Our target is ribosome-binding factor A from Bryobacterales.

The target sequence: MDELRTRRVSETMREELSELIRFESSDPRLAEVDVTEVIVASDLRRADVLVSLPPGEAARQAALEGLEHARGYLKRQLAQRIDVHRMPELRFVPDSETSGAPLGRLLRRIRRGRPREDAPGKPE

The starting nanobody, numbered sequentially rather than by an antibody scheme: QVKLEESGGGLVQAGGSLRLSCAASGSISSFNYMGWFRQAPGKEREFVADINIRHDIPYYADSVKGRFTIYRDNYKNTVYLQMNSLKPEDTAVYYCNAHDRRDNKDYWGQGTQVTVSS

Backbone model:
Amino acid sequence: MDELRTRRVSETMREELSELIRFESSDPRLAEVDVTEVIVASDLRRADVLVSLPPGEAARQAALEGLEHARGYLKRQLAQRIDVHRMPELRFVPDSETSGAPLGRLLRRIRRGRPREDAPGKPE
Amino acid sequence: QVKLEESGGGLVQAGGSLRLSCAASGSISSFNYMGWFRQAPGKEREFVADINIRHDIPYYADSVKGRFTIYRDNYKNTVYLQMNSLKPEDTAVYYCNAHDRRDNKDYWGQGTQVTVSS
Repeated sequence: MDELRTRRVSETMREELSELIRFESSDPRLAEVDVTEVIVASDLRRADVLVSLPPGEAARQAALEGLEHARGYLKRQLAQRIDVHRMPELRFVPDSETSGAPLGRLLRRIRRGRPREDAPGKPE
Repeated sequence: QVKLEESGGGLVQAGGSLRLSCAASGSISSFNYMGWFRQAPGKEREFVADINIRHDIPYYADSVKGRFTIYRDNYKNTVYLQMNSLKPEDTAVYYCNAHDRRDNKDYWGQGTQVTVSS
């Protein structure tokens, strides 16, 4: 029902959070953090922010602590970039699938520009 | 202020092709999605395809994957829907849609009829 709207909001939040973390954070604990996916609840109360973290338990824990420290700032900055009727609470979730080789998967996605299975290709 | 002008609808035989166009004008700089919905008589309007304006990433309803292609002119505010291998069940009024992230509103064109005869 709200699947279209939820997908669109999730994709937009991923883009904006990635930019905020990558270009506007000065916290060194976040330097190797990438946002891989955002999953927004259909009622907009919560957003699970899947993140790629640096290897090693201590570095992972430091990155998660840095994310939690920045949570309020990220939410406020996001609220200035996206107009939704409710700004969800952010929950940061390690994306274990991407911890080992996240760059390769991301680079392939950027290089293509679109999902392979959903894009039959341009006409002539 | 925002106008979506559709073109390209018509009558075509099954197996044929059509290309729909939607030209957007007015205060459109904050659009984040443009795309197409359709509505057959007696049915609810359904999603067909859209494209993310920032990344040019397309998304398709399952019923049209592999037959329809959405794409955009990079320097113009025009979105195209190439419809190939058309079937009678594709018969509907097709509506251009745009989503504006600044005011969180959807904008709609007037619709263009696509009729696929068997």

Every structure and binding effect we discuss is a computational prediction, not a measurement.

We begin with four replacements: H55R and Y59H in CDR2, H99F and N104L in CDR3. The binder's His55 rests on target Glu15, Tyr59 on Arg7 and Asn104 on Asp83, while His99 only grazes Arg8. We flag this variant as probably much tighter than the starting design, and it becomes the incumbent, our best design so far.

The pose shifts. Arg55 forms a salt bridge with target Glu11, despite nearby Arg14. His59 hydrogen-bonds to Arg7, and Phe99 packs on Arg8. Leu104 settles against Val9, Ile82 and Val84, its backbone bonding to Arg5, and the binder's Arg102 pairs backbones with Asp83. Added nonpolar packing plausibly helps, though this step cannot divide the credit.

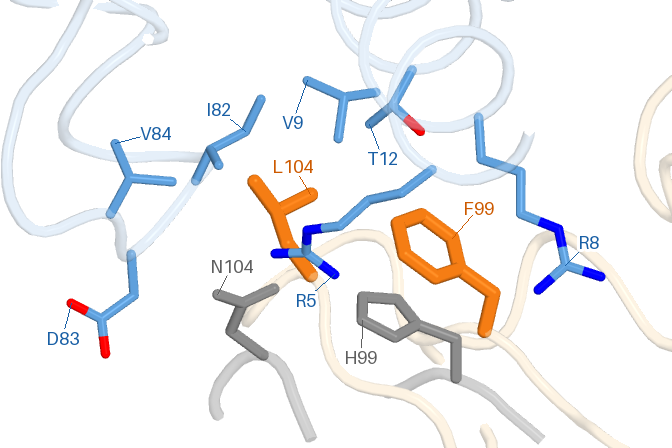
N104L and H99F, with old side chains gray, new ones orange, and target residues including Arg8, Val9, Ile82 and Val84 blue. These views use one predicted model apiece and draw its polar contacts as dashes; the text goes by what most predictions agree on, which may be fewer bonds.

Next comes Y33R in CDR1, where the tyrosine lies against target Arg8 and Glu11. For predicted binding, this replacement is severely detrimental. No reliable pose emerges, but we can infer that losing the ring and putting a positive charge beside Arg8 outweighs any attraction to Glu11.

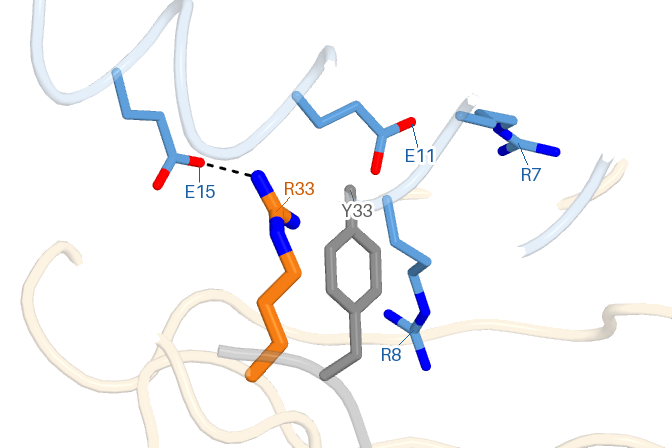
Y33R with target Arg7, Arg8, Glu11 and Glu15.

I57G removes a CDR2 side chain that just brushes target Glu117. Our computation predicts essentially unchanged binding, so we keep the incumbent. Glycine makes no lasting contact, and the isoleucine apparently has little to lose in this pose.

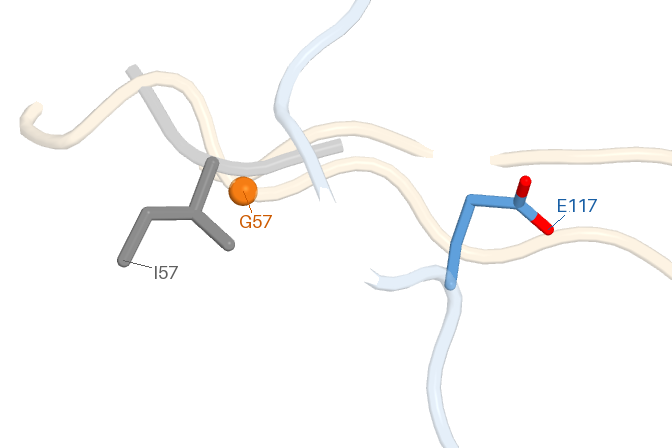
I57G with target Glu117.

Now we combine N52D, R54K, R102K and L104I. In CDR2, Asn52 hydrogen-bonds to target Glu15, and Arg54 forms salt bridges with Glu15, Glu16 and Glu19. In CDR3, Arg102 holds the backbone of Asp83, and Leu104 covers Val9, Ile82 and Val84. If we introduce all four, we expect far looser binding. The model finds no convincing pose. Aspartate may repel Glu15, or isoleucine's branching may fit poorly, but we cannot single out a cause.

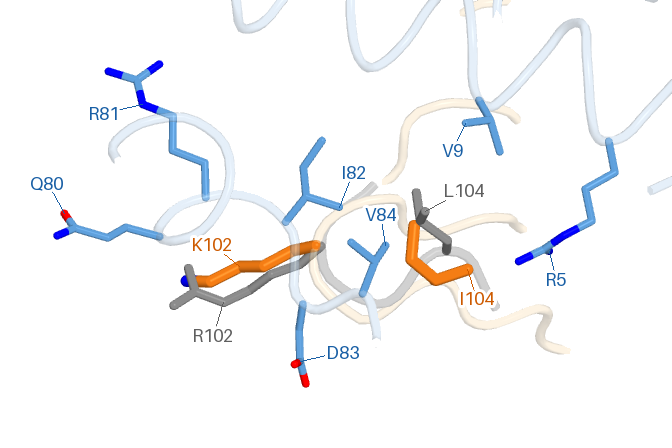
L104I and R102K, laid onto the incumbent's pose, with target Val9, Ile82, Asp83 and Val84.

The next step joins Y33W, P58E, R101Q and R102D. Tyr33 sits on target Arg8 and Glu11, Pro58 touches Pro120, Arg101 pairs with Glu16, and Arg102 bonds to the Asp83 backbone. Against the incumbent, this variant's predicted affinity is lower.

In a shifted pose, Trp33 adds packing on Arg7, Glu58 finds no stable partner, and Gln101 contacts Thr12 and Glu15. Asp102 lands near the like-charged Glu16, and the links from binder Asn52 to Glu15 and Arg54 to Glu19 disappear. Making CDR3 more negative beside these glutamates is a plausible cause, though not an isolated one.

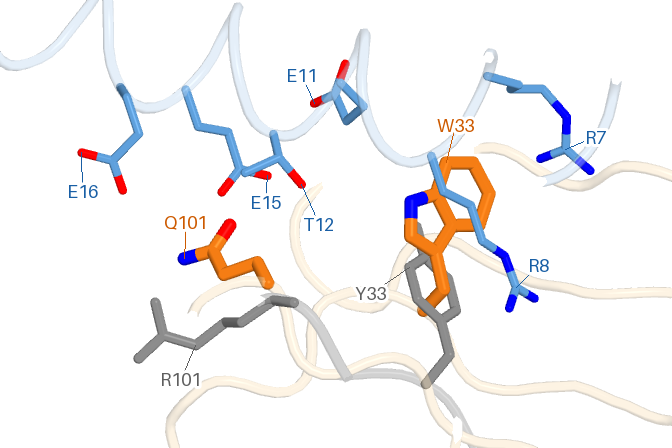
Y33W and R101Q with target Arg7, Arg8, Glu11, Thr12, Glu15 and Glu16.

Consider D50S, at a CDR2 aspartate that forms salt bridges with target Arg7 and Arg8. We flag it as probably much looser than the incumbent. There is no trustworthy pose to inspect, but a short, neutral serine cannot balance those arginines, which suggests the charge pairing is an anchor.

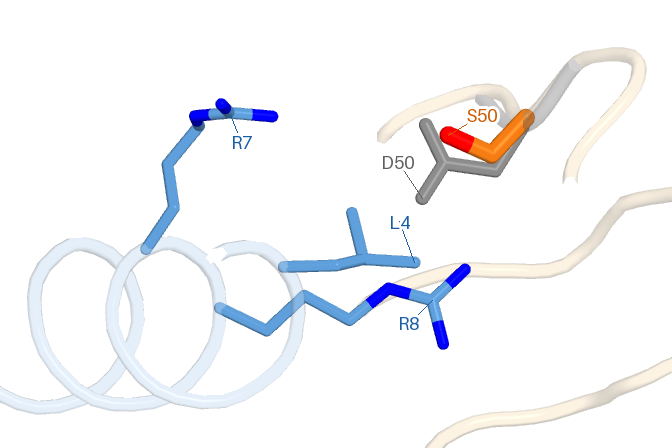
D50S with target Leu4, Arg7 and Arg8.

Back in CDR1, N32T replaces an asparagine that hydrogen-bonds to target Thr12. For modelled binding, it is detrimental. Threonine hardly reaches Thr12, so its hydroxyl seems a poor substitute for the longer amide.

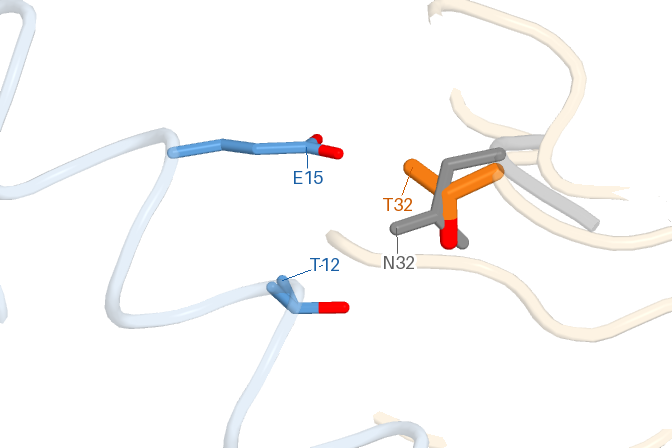
N32T with target Thr12 and Glu15.

We then pair N32F with D106S. Asn32 has its bond to target Thr12, and Asp106 in CDR3 has a salt bridge with Arg8. In our screen, the pair is predicted to weaken binding sharply. No dependable pose results. Phenylalanine cannot make the side-chain hydrogen bond and serine lacks the charge, so either loss, or both, could be responsible.

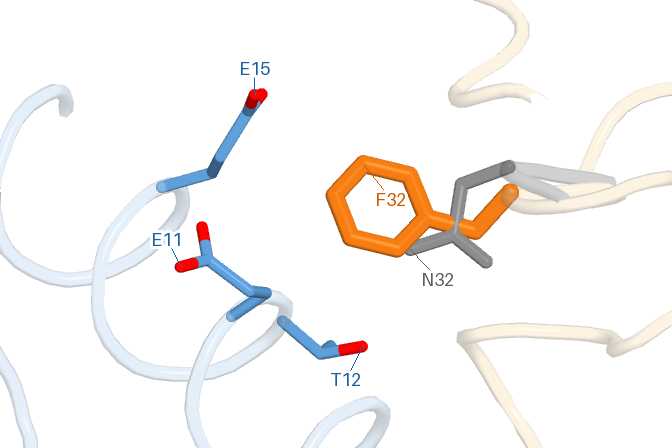
N32F with target Glu11, Thr12 and Glu15.

F99H restores the starting residue where the binder's phenylalanine packs on target Arg8. If we make this replacement, we expect looser binding. Histidine still lies against Arg8, so the contacts alone don't explain the loss. Perhaps the larger, less polar ring covers the arginine better. Tested alone, this reversal suggests Phe99 contributed to our first gain.

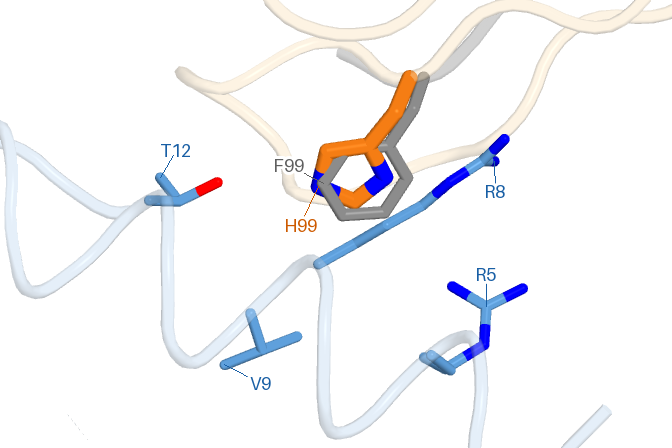
F99H with target Arg5, Arg8, Val9 and Thr12.

Now take P58T with D103S. Pro58 in CDR2 leans on target Pro120, and Asp103 in CDR3 skims Asp83. The variant's predicted affinity is higher than the incumbent's, and we carry both replacements forward.

Thr58 hydrogen-bonds to the backbone of Ala119 and packs on Gly121, near the target's C-terminus. Ser103 remains only lightly in touch with Asp83. The gain could come from the new hydrogen bond, from removing a negative charge near Asp83, or from both.

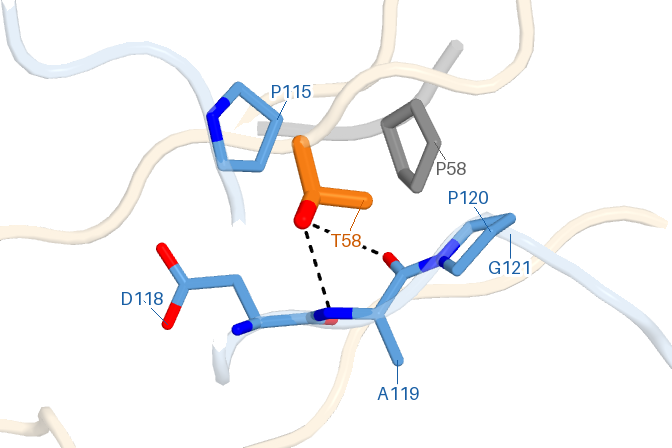
P58T with target Ala119, Pro120 and Gly121.

Y33F removes the hydroxyl from the CDR1 ring, which in this incumbent packs on target Arg8. We flag it as probably tighter, and it takes over as the incumbent. Phe33 packs on both Arg8 and Glu11, and the binder's His59 picks up Glu117. Taken with the arginine result, this suggests the site wants an aromatic face, which may sit more snugly without the hydroxyl.

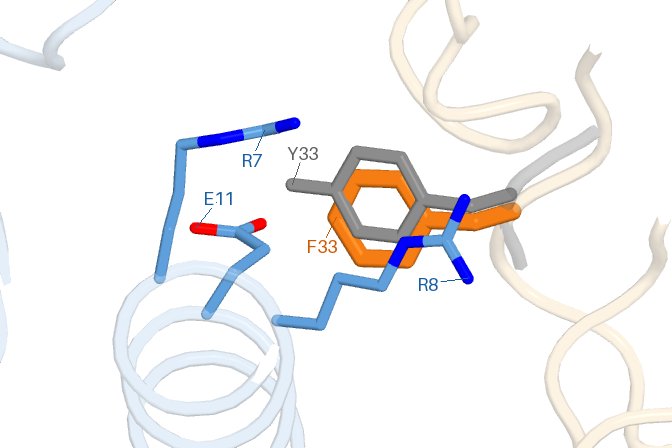
Y33F with target Arg7, Arg8 and Glu11.

With N32S we return to the asparagine bonded to target Thr12. For predicted binding, serine is strongly detrimental. It scarcely touches Thr12, and although some contacts form elsewhere, the binder's Arg55 loses its salt bridge with Glu11. As with threonine, a short hydroxyl side chain appears unable to do the amide's job.

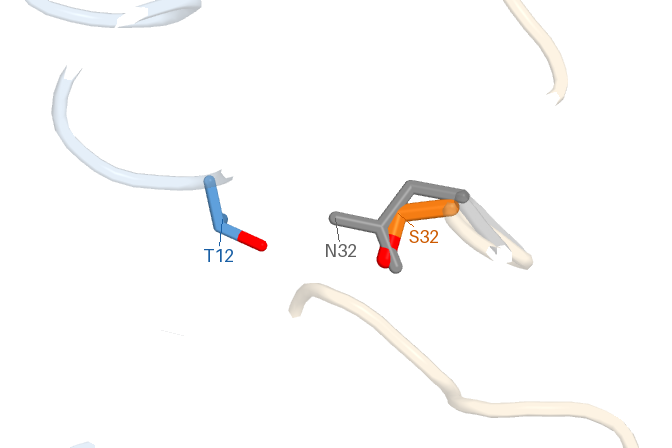
N32S with target Thr12, the old binder laid onto the new pose.

N52A trims a CDR2 asparagine that by now makes only glancing contact with target Glu11. Our computation predicts stronger binding, so this is the new incumbent.

Alanine itself has no persistent contact, but the pose moves. The binder's Asn32 now bonds to and packs on Glu15, and Arg55 gains a salt bridge with Glu37, while a few contacts go, including Arg54's with Glu19. The benefit is probably indirect, with the smaller residue letting its neighbors settle differently.

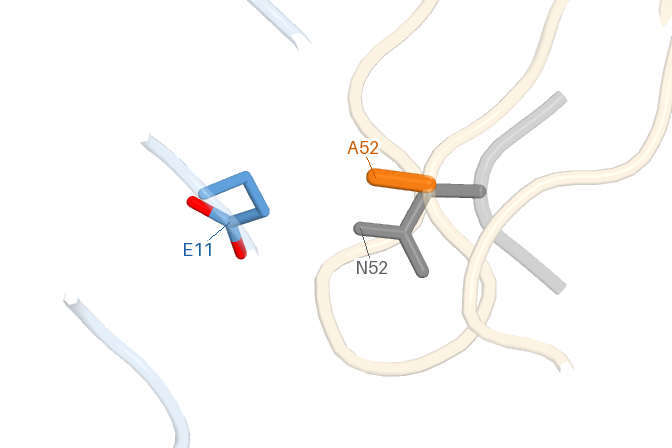
N52A with target Glu11.

Next is R55P. The binder's arginine bridges to target Glu11 and Glu37 and packs on Arg14, with the positive charges of Arg14 and Arg112 close by. If we introduce proline, we expect looser binding. Pro55 barely reaches Glu11 and Arg14, and as the pose shifts, binder Asn32 and Arg54 stop packing on Glu15. The salt bridges seem to be worth more than the nearby repulsion costs.

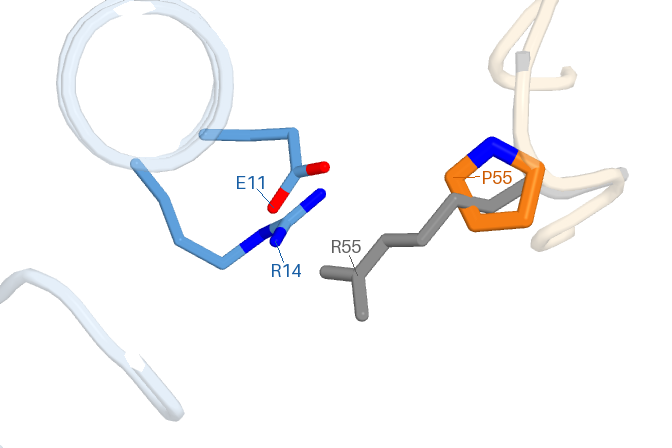
R55P with target Glu11 and Arg14, the old binder laid onto the new pose.

One position along, D56P replaces an aspartate with no regular partner on the target. Predicted affinity is similar, and the incumbent stays. Pro56 grazes target Arg109, while the binder's Asn32 trades Glu15 for Glu11 and the Arg8 backbone. Gains and losses elsewhere appear to cancel.

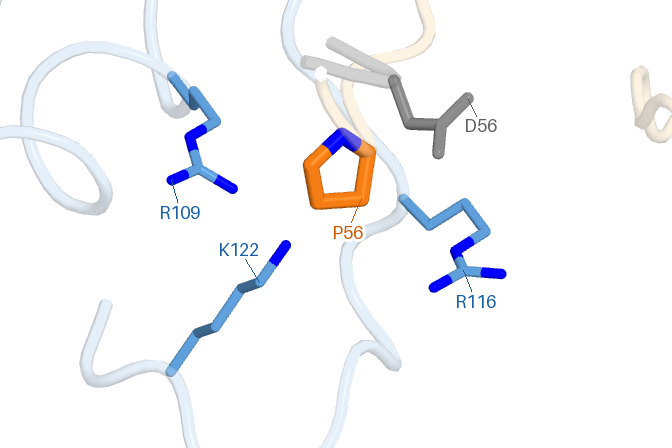
D56P with target Arg109, Arg116 and Lys122.

R55W puts a bulky ring in place of the arginine that pairs with target Glu11 and Glu37. We flag it as probably far looser than the incumbent. The pose shifts, and Trp55 packs on and hydrogen-bonds to Glu15, which binder Asn32 and Arg54 both let go. Like proline, tryptophan forfeits the salt bridges, and it may also crowd out its neighbors.

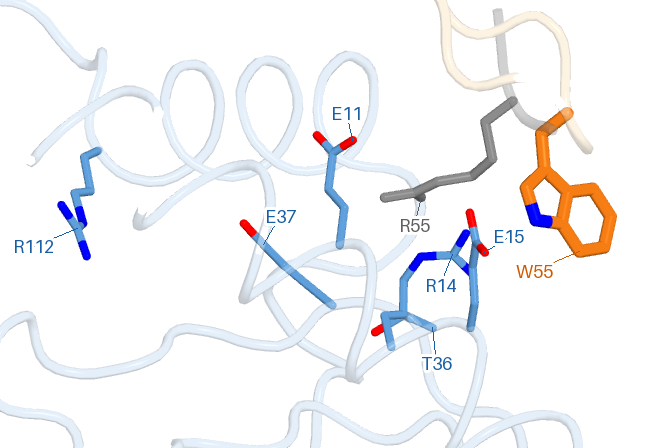
R55W with target Glu11, Arg14, Glu15 and Glu37.

Our best design therefore carries Y33F, N52A, H55R, P58T, Y59H, H99F, D103S and N104L. It has a confidently modelled interface and is predicted to bind far better than the starting nanobody.

Its sequence: QVKLEESGGGLVQAGGSLRLSCAASGSISSFNFMGWFRQAPGKEREFVADIAIRRDITHYADSVKGRFTIYRDNYKNTVYLQMNSLKPEDTAVYYCNAFDRRSLKDYWGQGTQVTVSS

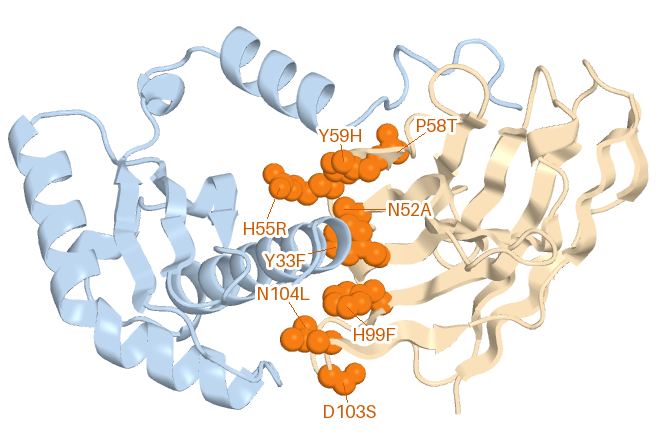
The final complex, with the target pale blue, the binder pale orange, and side chains that differ from the start as orange spheres.

So what does this target want? The predictions favor a binder that follows the changing charge along its N-terminal helix. Target Arg7 and Arg8 call for acids and rings: Asp50 pairs with both, Asp106 with Arg8, and Phe33 and Phe99 pack on Arg8. Farther along, the surface turns acidic and suits arginines, with the binder's Arg55 meeting Glu11 and strand residue Glu37, and Arg101 meeting Glu15, Glu16 and Glu19. Between these regions, Thr12 and Glu15 suit the amide of Asn32.

Around that core, the favored design sets framework Phe37 and Phe47 on target Leu4, His59 on Arg7, and Leu104 and the Arg102 backbone against the loop holding Asp83 and Val84, though none of these is tested alone. A small residue is preferred at binder position 52, while 56 and 57 tolerate the replacements we tried.

The predictions argue against neutralizing Asp50, putting a positive charge at 33, shortening Asn32, returning to histidine at 99, or giving up Arg55 for proline or tryptophan. More tentatively, they advise keeping acidic side chains away from the target's glutamates.